# Minibinder design against an anti-sigma factor antagonist

The target is an anti-sigma factor antagonist, or possibly one domain of it. Its binding site centers on a helix running through Ser58, Gly62, Ile65, Lys69 and Arg72. Val25, Tyr26 and Lys32 lie on one side, and Thr94, Leu96, Lys98 and Ile99 on the other.

All structures and binding effects here come from evaluating computer models, not from measurement.

Target sequence: MDIKVNTREIAGNAQAVEVQGEIDVYTSPRVKETINELIEKGHYHLVINLEGVRYIDSTGLGVLIGALKKVREHSGRILLICTNRQIERIFNITGLVKIFEIFKDEEEAVKVLAPAG

Starting binder sequence: MEEVSEEELEEVVRNLLAAFRAQARQLRRKVRRLRARGRDEEARRVERLRSQFYPYRRDIVDLFEELLAERRRSR

Co-folded model of the target and the binder:
Amino acid sequence: MDIKVNTREIAGNAQAVEVQGEIDVYTSPRVKETINELIEKGHYHLVINLEGVRYIDSTGLGVLIGALKKVREHSGRILLICTNRQIERIFNITGLVKIFEIFKDEEEAVKVLAPAG
Amino acid sequence: MEEVSEEELEEVVRNLLAAFRAQARQLRRKVRRLRARGRDEEARRVERLRSQFYPYRRDIVDLFEELLAERRRSR
């Protein structure tokens, strides 16, 4: 039930949020708090790296949706990094692939942010 | 970039809300089990987690209403 959440500055005036472990009702508040702190500091372009995530439940999906809603208020973007097939399947089944921009690695996500400038 | 139909957005909302409802029921059952075993402090912690579900449901509804409105303006 432990989760690790790290942040770092990346190109394109964006912040990476790297999550490792399981995102569930017990751990999702930690992810939510980290994202909200970045947004409060004026970081509206977030690359959320889920490569280290083995499991996500509805609260984890809710955190991602809330983050998307918040950054859109500031014309920002949420880009997801996901390579885990089980997590990819969850996004497909829920239909969230139609809402979120999902990439195989951070380099591809950053390319989308850089050309817009 | 790819346009999502109103029907597709409505389906996504239904699926997400159903998942939240299912998990809320699961947590409610866990609270009952903990209390039946006299583990009241643990039950209170889970109950507090349950109460946080309402903001998540609001975020889902709000976001998708915004997305629907955007699609109507862009057509």

The binder has 75 residues and meets the target with two helices. Each variant is built on and compared with the template, the best design up to that point. Mutations always refer to the binder.

## Leu16→Val + Leu63→Phe

Leu16, in helix 1, contacts target Ile65, Thr94 and Leu96. Leu63, in helix 2, contacts target Ile65, Leu68 and Lys69. The pair is predicted to be advantageous and becomes the template.

Val16 keeps only target Leu96, while Phe63 extends its reach to target Arg72 and Ile99. The ring may fill this largely nonpolar patch better, though neither mutation is tested alone.

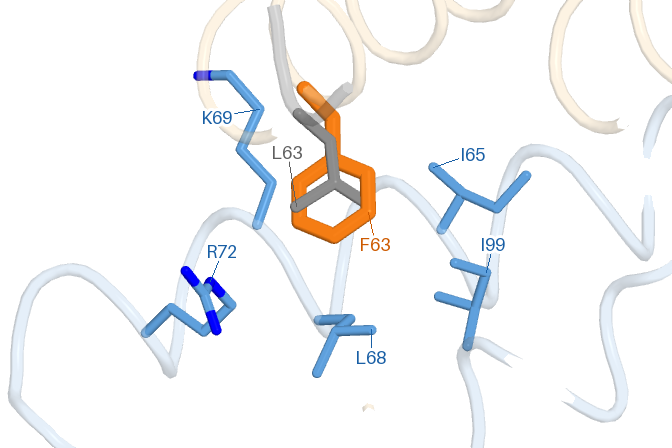
Leu63→Phe beside target Ile65, Leu68, Lys69, Arg72 and Ile99, with the old side chain gray, the new one orange and target residues blue. Here and below, any dashes link polar atoms that lie close in one sampled model; the discussion ignores those that don't recur across predictions.

## Gln52→Met + Phe53→Leu + Phe63→Tyr

In helix 2, Gln52 grazes target Val25 and Pro29, Phe53 rests on target Val25 and Thr59, and Phe63 occupies the patch around target Ile65. Predicted affinity is lower, so the template stays.

Met52 and Leu53 make only glancing contact. Tyr63 hydrogen-bonds to target Arg72 but loses Ile99, possibly a poor exchange.

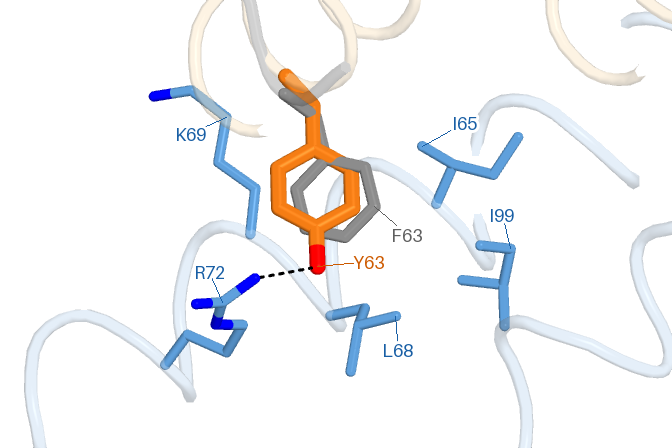
Phe63→Tyr with target Ile65, Leu68, Lys69, Arg72 and Ile99.

## Phe20→Gln + Gln52→Asn + Tyr56→Glu

Phe20, in helix 1, covers target Ser58, Thr59 and Gly62, and Gln52 is peripheral. Tyr56, in helix 2, lies across target Lys32, Thr59, Gly62 and Val63. The calculation strongly disfavors this variant.

Gln20 keeps only target Ser58, Asn52 has no lasting contact, and Glu56 forms a salt bridge with target Lys32. Removing both rings probably uncovers the surface around target Gly62.

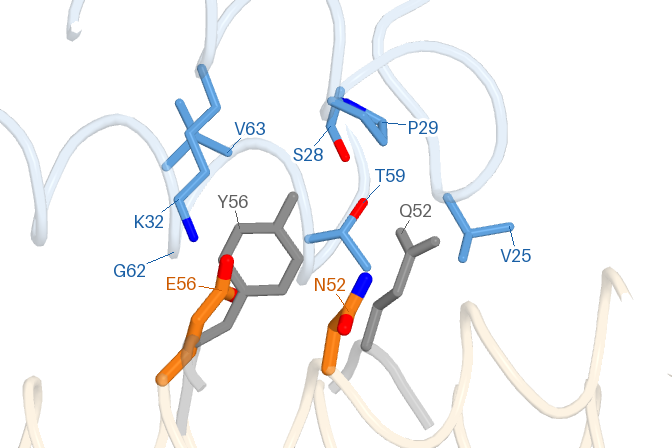
Tyr56→Glu and Gln52→Asn near target Val25, Pro29, Lys32, Thr59, Gly62 and Val63.

## Val46→Gln + Asp59→Arg + Phe64→Tyr

Along helix 2, Val46 has no consistent target contact, Asp59 brushes target Lys32, Gly66 and Lys69, and Phe64 touches target Ile99. The combination is predicted to be very damaging.

The model cannot place this binder reliably, so its contacts are unknown. Repulsion between Arg59 and the target lysines is one possible cause.

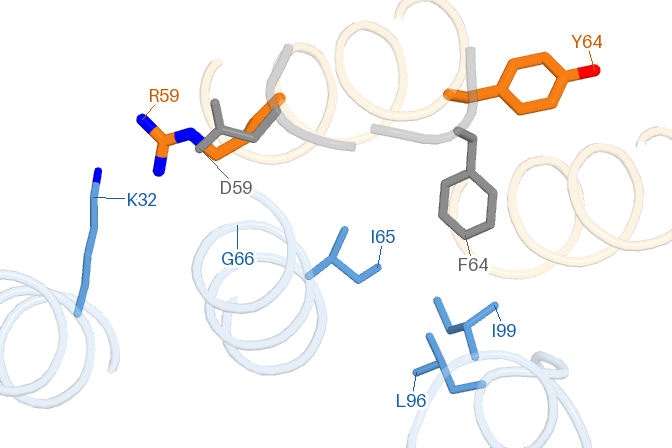
Asp59→Arg and Phe64→Tyr with target Lys32, Ile65, Gly66, Leu96 and Ile99.

## Val4→Tyr + Phe64→Tyr

Val4, in the N-terminal loop, leans on target Lys98, and Phe64 on target Ile99. These mutations are predicted to destabilize the complex and are dropped.

The binder shifts: Tyr4 takes up target Ile99, Tyr64 loses steady contact, and binder Glu11 replaces Glu8 as the partner of target Lys98. Either tyrosine could drive the rearrangement.

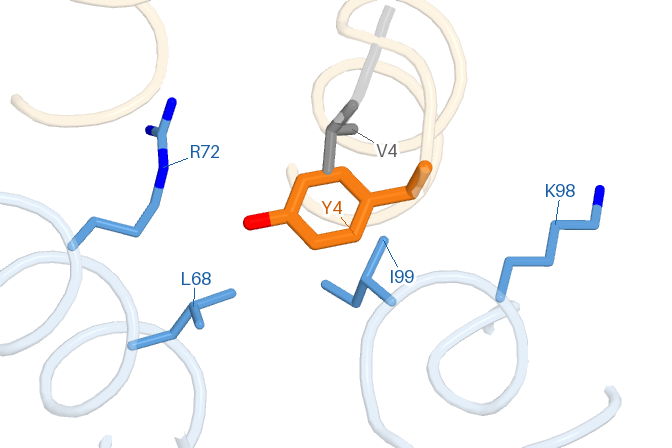
Val4→Tyr near target Leu68, Arg72, Lys98 and Ile99, with the old binder superimposed on the new pose.

## Leu27→Tyr + Phe63→Leu + Leu67→Asn

Leu27, in helix 1, just reaches target Val25. In helix 2, Phe63 spans the patch from target Ile65 to Ile99, and Leu67 skims target Arg72 and Ile99. Predicted affinity is much lower.

Tyr27 meets target Val25 and Asn67 hydrogen-bonds to target Arg72, but Leu63 holds only target Leu68 and Lys69. The thinner nonpolar coverage may outweigh the gains.

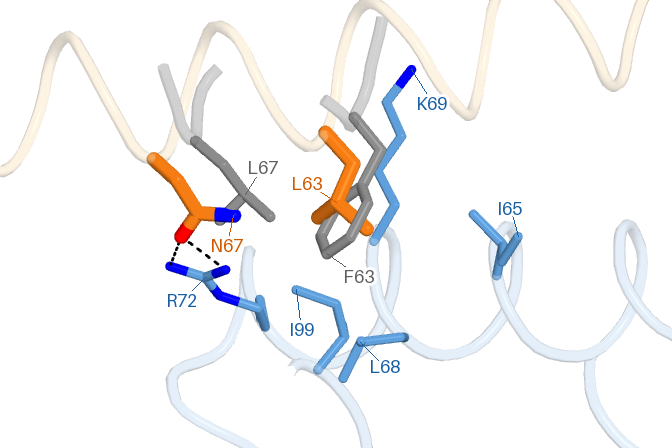
Phe63→Leu and Leu67→Asn beside target Ile65, Leu68, Lys69, Arg72 and Ile99.

## Phe20→Met + Leu49→Gln + Phe63→Leu

Phe20 covers target Ser58, Thr59 and Gly62. Leu49, in helix 2, sits against target Val25 and Tyr26, and Phe63 fills its usual patch. This set is disfavored by the calculation.

Gln49 keeps its neighbors, but Met20 retains only target Ser58, and Leu63 gives up target Arg72 and Ile99. The flexible chains probably cover less than the rings did.

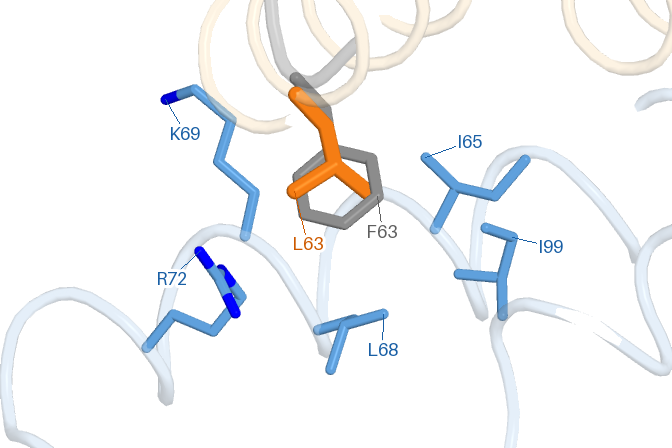
Phe63→Leu among target Ile65, Leu68, Lys69, Arg72 and Ile99.

## Tyr56→Glu

Tyr56 lies over target Lys32, Thr59, Gly62 and Val63. Its replacement alone is predicted to destabilize the complex greatly.

Glu56 forms a salt bridge with target Lys32 but leaves the rest. Glycine has no side chain, so a flat ring can settle close to the helix there. An exposed ion pair is apparently no substitute.

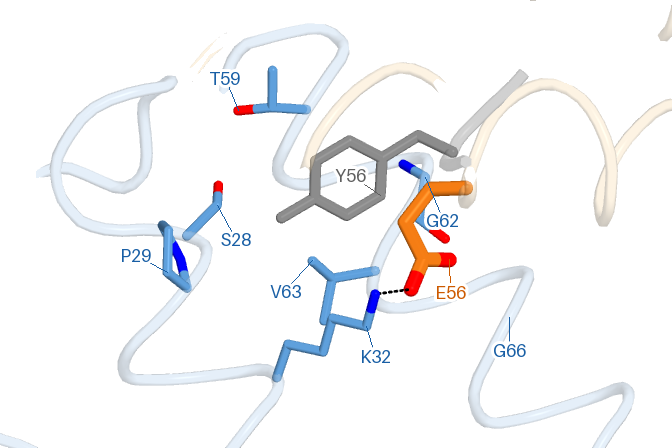
Tyr56→Glu with target Lys32, Thr59, Gly62, Val63 and neighbors.

## Asp59→Ser

Asp59 makes light contact with target Lys32, Gly66 and Lys69. Serine is predicted to be damaging, and the template is kept.

Ser59 still grazes target Gly66 and Lys69, so contacts explain little. A negative charge between the lysines may help even without a steady salt bridge.

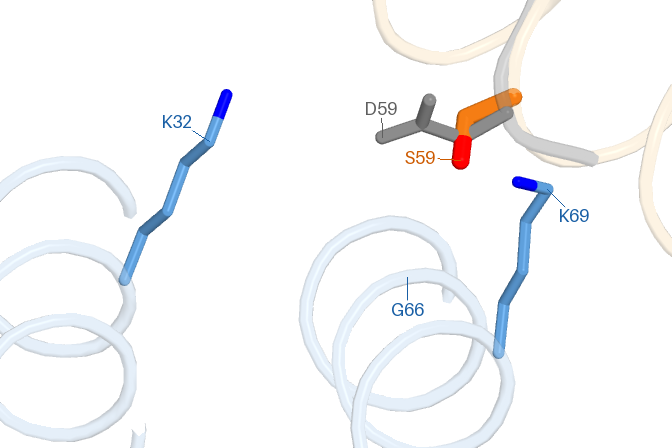
Asp59→Ser near target Lys32, Gly66 and Lys69.

## Leu27→Met

Leu27 has only marginal contact with target Val25. Predicted affinity is higher with methionine, and this variant becomes the template.

Met27 settles against target Val25, probably helped by its longer, unbranched chain. Elsewhere, binder Asn15 gains a hydrogen bond to the backbone of target Thr94, and binder Val16 reaches target Ile65.

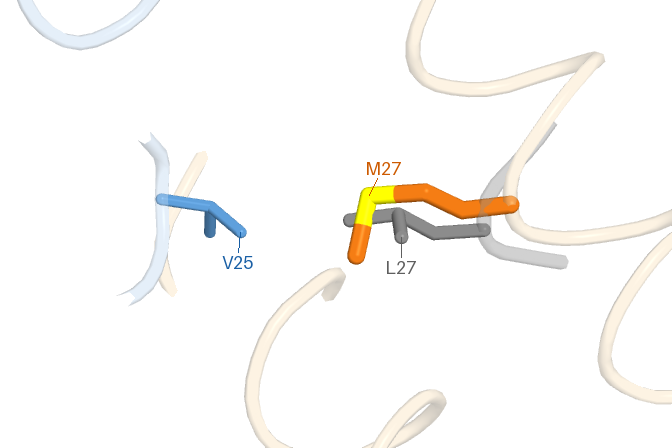
Leu27→Met next to target Val25.

## Ala19→Met + Gln23→Leu + Lys30→Arg

In helix 1, Ala19 grazes target Ser58, Gln23 hydrogen-bonds to target Asp57 and Ser58, and Lys30 brushes target Tyr26. The set is predicted to be tolerated, with no clear change, so the template stays.

Met19 reaches target Leu61, Leu23 loses the hydrogen bonds, and Arg30 remains marginal. Gains and losses may cancel.

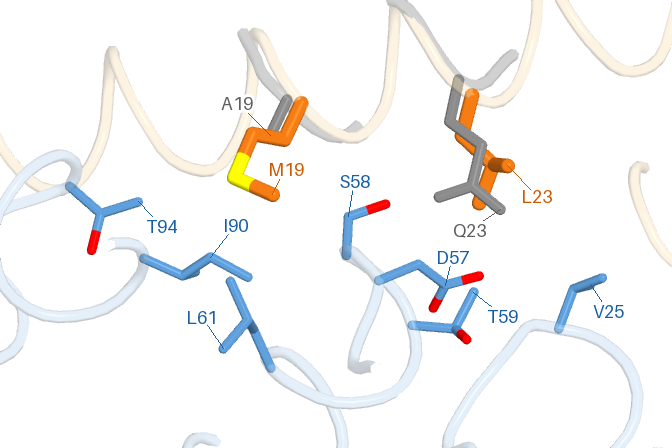
Gln23→Leu and Ala19→Met near target Asp57, Ser58, Thr59 and Leu61.

## Tyr56→Glu with Met27 present

In this template, Tyr56 contacts target Thr59, Gly62 and Val63. Glutamate is strongly disfavored by the calculation.

Glu56 pairs with target Lys32 and abandons the ring's contacts, while binder Phe20 loses target Thr59. Lost coverage of the helix is again the likely cost.

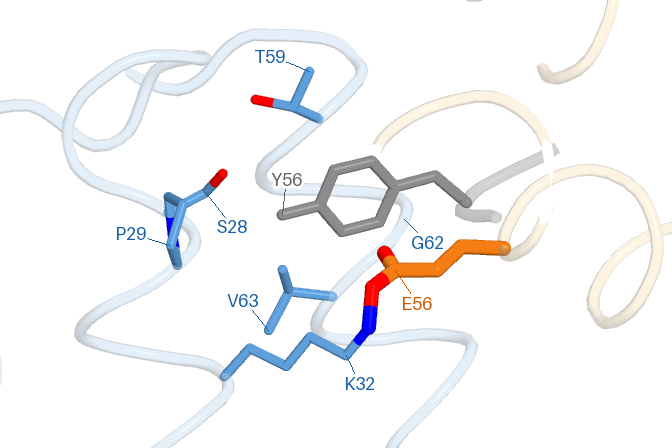
Tyr56→Glu beside target Lys32, Thr59, Gly62 and Val63.

## Phe64→Asn

Phe64 rests against target Ile99. Predicted affinity is far lower after this single mutation.

Asn64 makes no persistent target contact, and salt bridges rearrange elsewhere. A small polar group cannot replace the nonpolar contact, and the ring may also brace the binder's own helices.

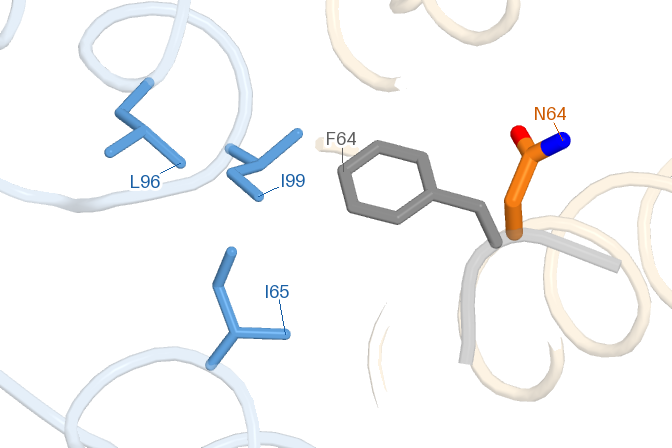
Phe64→Asn with target Ile65, Leu96 and Ile99.

## Ala19→Met + Gln23→Leu + Phe53→Ala

Ala19 skims target Ser58, Gln23 hydrogen-bonds to target Asp57 and Ser58, and Phe53 contacts target Val25 and Thr59. This combination is predicted to stabilize the complex and becomes the template.

Met19 reaches target Leu61, while Leu23 and Ala53 touch the target only lightly. Binder Met1 picks up target Arg72 and Ile99. The earlier variant with Met19 and Leu23 was neutral, so Ala53 may help, Arg30 may have hurt, or both. The contacts do not settle this.

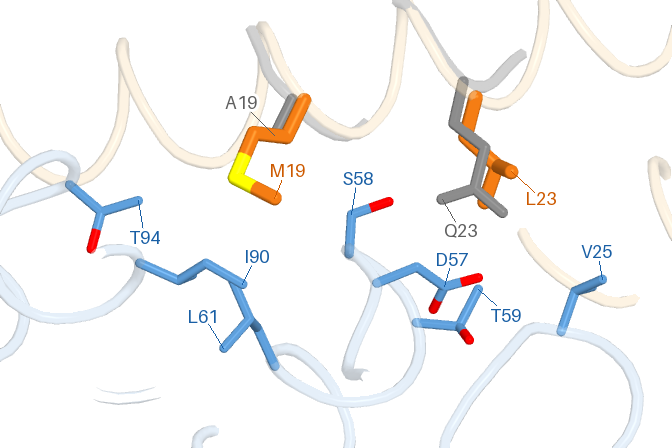
Gln23→Leu and Ala19→Met with target Val25, Asp57, Ser58, Thr59 and Leu61.

## Val12→Ile + Tyr56→Glu

Val12, in helix 1, touches target Gly95 and Leu96. Tyr56 now covers target Ser28, Thr59, Gly62 and Val63. The calculation predicts the pair to be highly damaging.

Ile12 adds target Ile99. Glu56 keeps target Gly62 and Val63 and pairs with Lys32, which binder Asp59 loses. Given the earlier single mutations, Glu56 is the likelier cause.

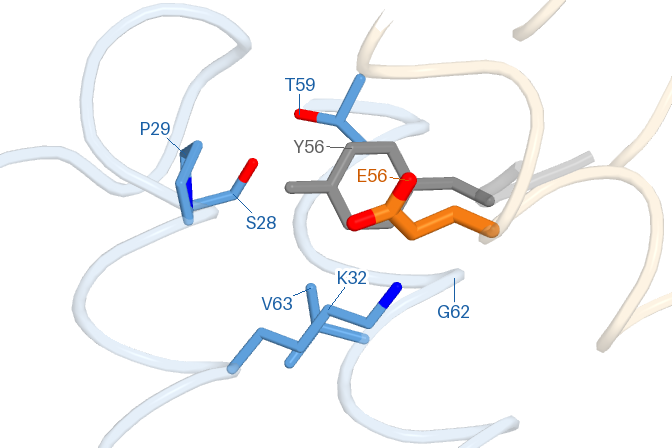
Tyr56→Glu near target Ser28, Lys32, Thr59, Gly62 and Val63.

## Met1→Tyr + Glu8→Phe

Met1, at the N-terminus, contacts target Arg72 and Ile99. Glu8, in helix 1, forms a salt bridge with target Lys98. Predicted affinity is much lower with these mutations.

Tyr1 only grazes target Arg72. Phe8 lies against target Gly95 and Lys98 but cannot pair with the charge. Either loss could be responsible.

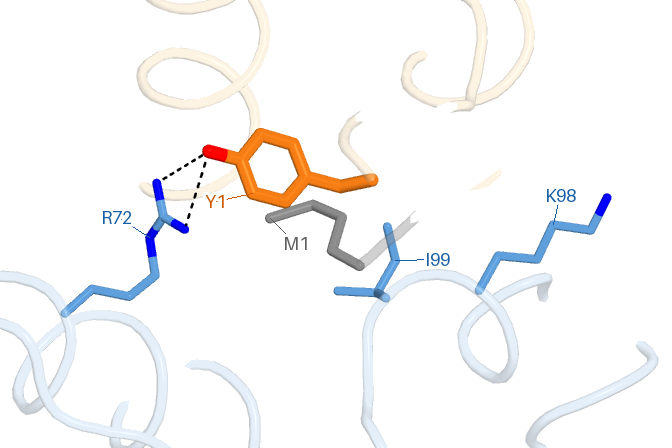
Met1→Tyr near target Arg72, Lys98 and Ile99, with the old binder overlaid on the new pose.

## Tyr56→Glu with Met19, Leu23 and Ala53 present

Tyr56 spans target Ser28, Thr59, Gly62 and Val63. The mutation is predicted to be severely destabilizing.

Glu56 has no steady target contact, and binder Asp59 loses target Lys32 and Gly66. This suggests that the ring also holds the neighboring part of helix 2 in place.

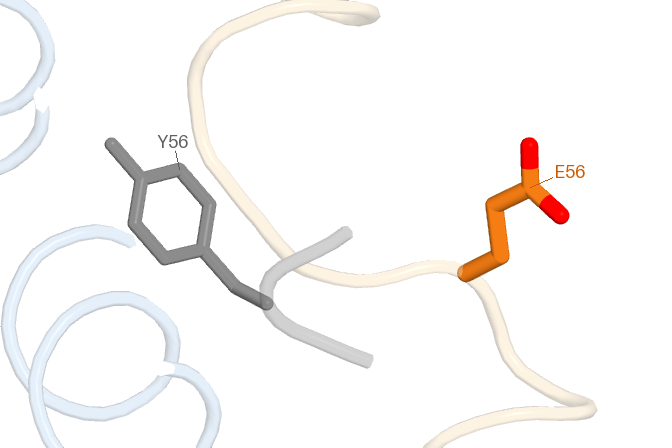
Tyr56→Glu with the old binder overlaid on the new pose and no target residue near enough to draw.

## Final design

The best design carries Leu16→Val + Ala19→Met + Gln23→Leu + Leu27→Met + Phe53→Ala + Leu63→Phe. Its predicted affinity is much higher than that of the starting binder, and its interface is modelled with confidence.

Final binder sequence: MEEVSEEELEEVVRNVLAMFRALARQMRRKVRRLRARGRDEEARRVERLRSQAYPYRRDIVDFFEELLAERRRSR

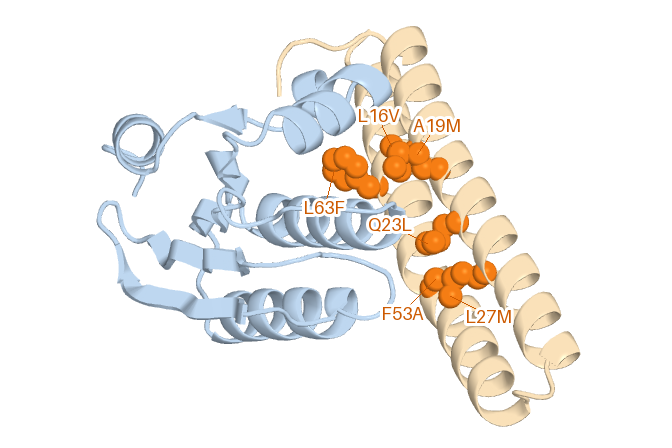
The final complex, with the target pale blue, the binder pale orange and side chains that differ from the start as orange spheres.

## What the target wants from a binder

The predictions favor aromatic and nonpolar coverage of the target's central helix and the adjoining patch. The firmest evidence is for binder Tyr56 over target Thr59, Gly62 and Val63, and binder Phe64 against target Ile99. Single mutations also support methionine at binder position 27, beside target Val25, and aspartate at 59, near target Lys32 and Lys69.

Support is weaker, coming only from combined mutations, for binder Phe63 across target Ile65, Leu68 and Ile99, Phe20 at target Ser58, Met19 at target Leu61, and Glu8 opposite target Lys98.

The calculations disfavor glutamate at binder position 56, asparagine at 64 and serine at 59. Variants that put bulky rings near the binder's N-terminus also fare poorly. In these models, a new salt bridge or hydrogen bond does not make up for lost aromatic contact.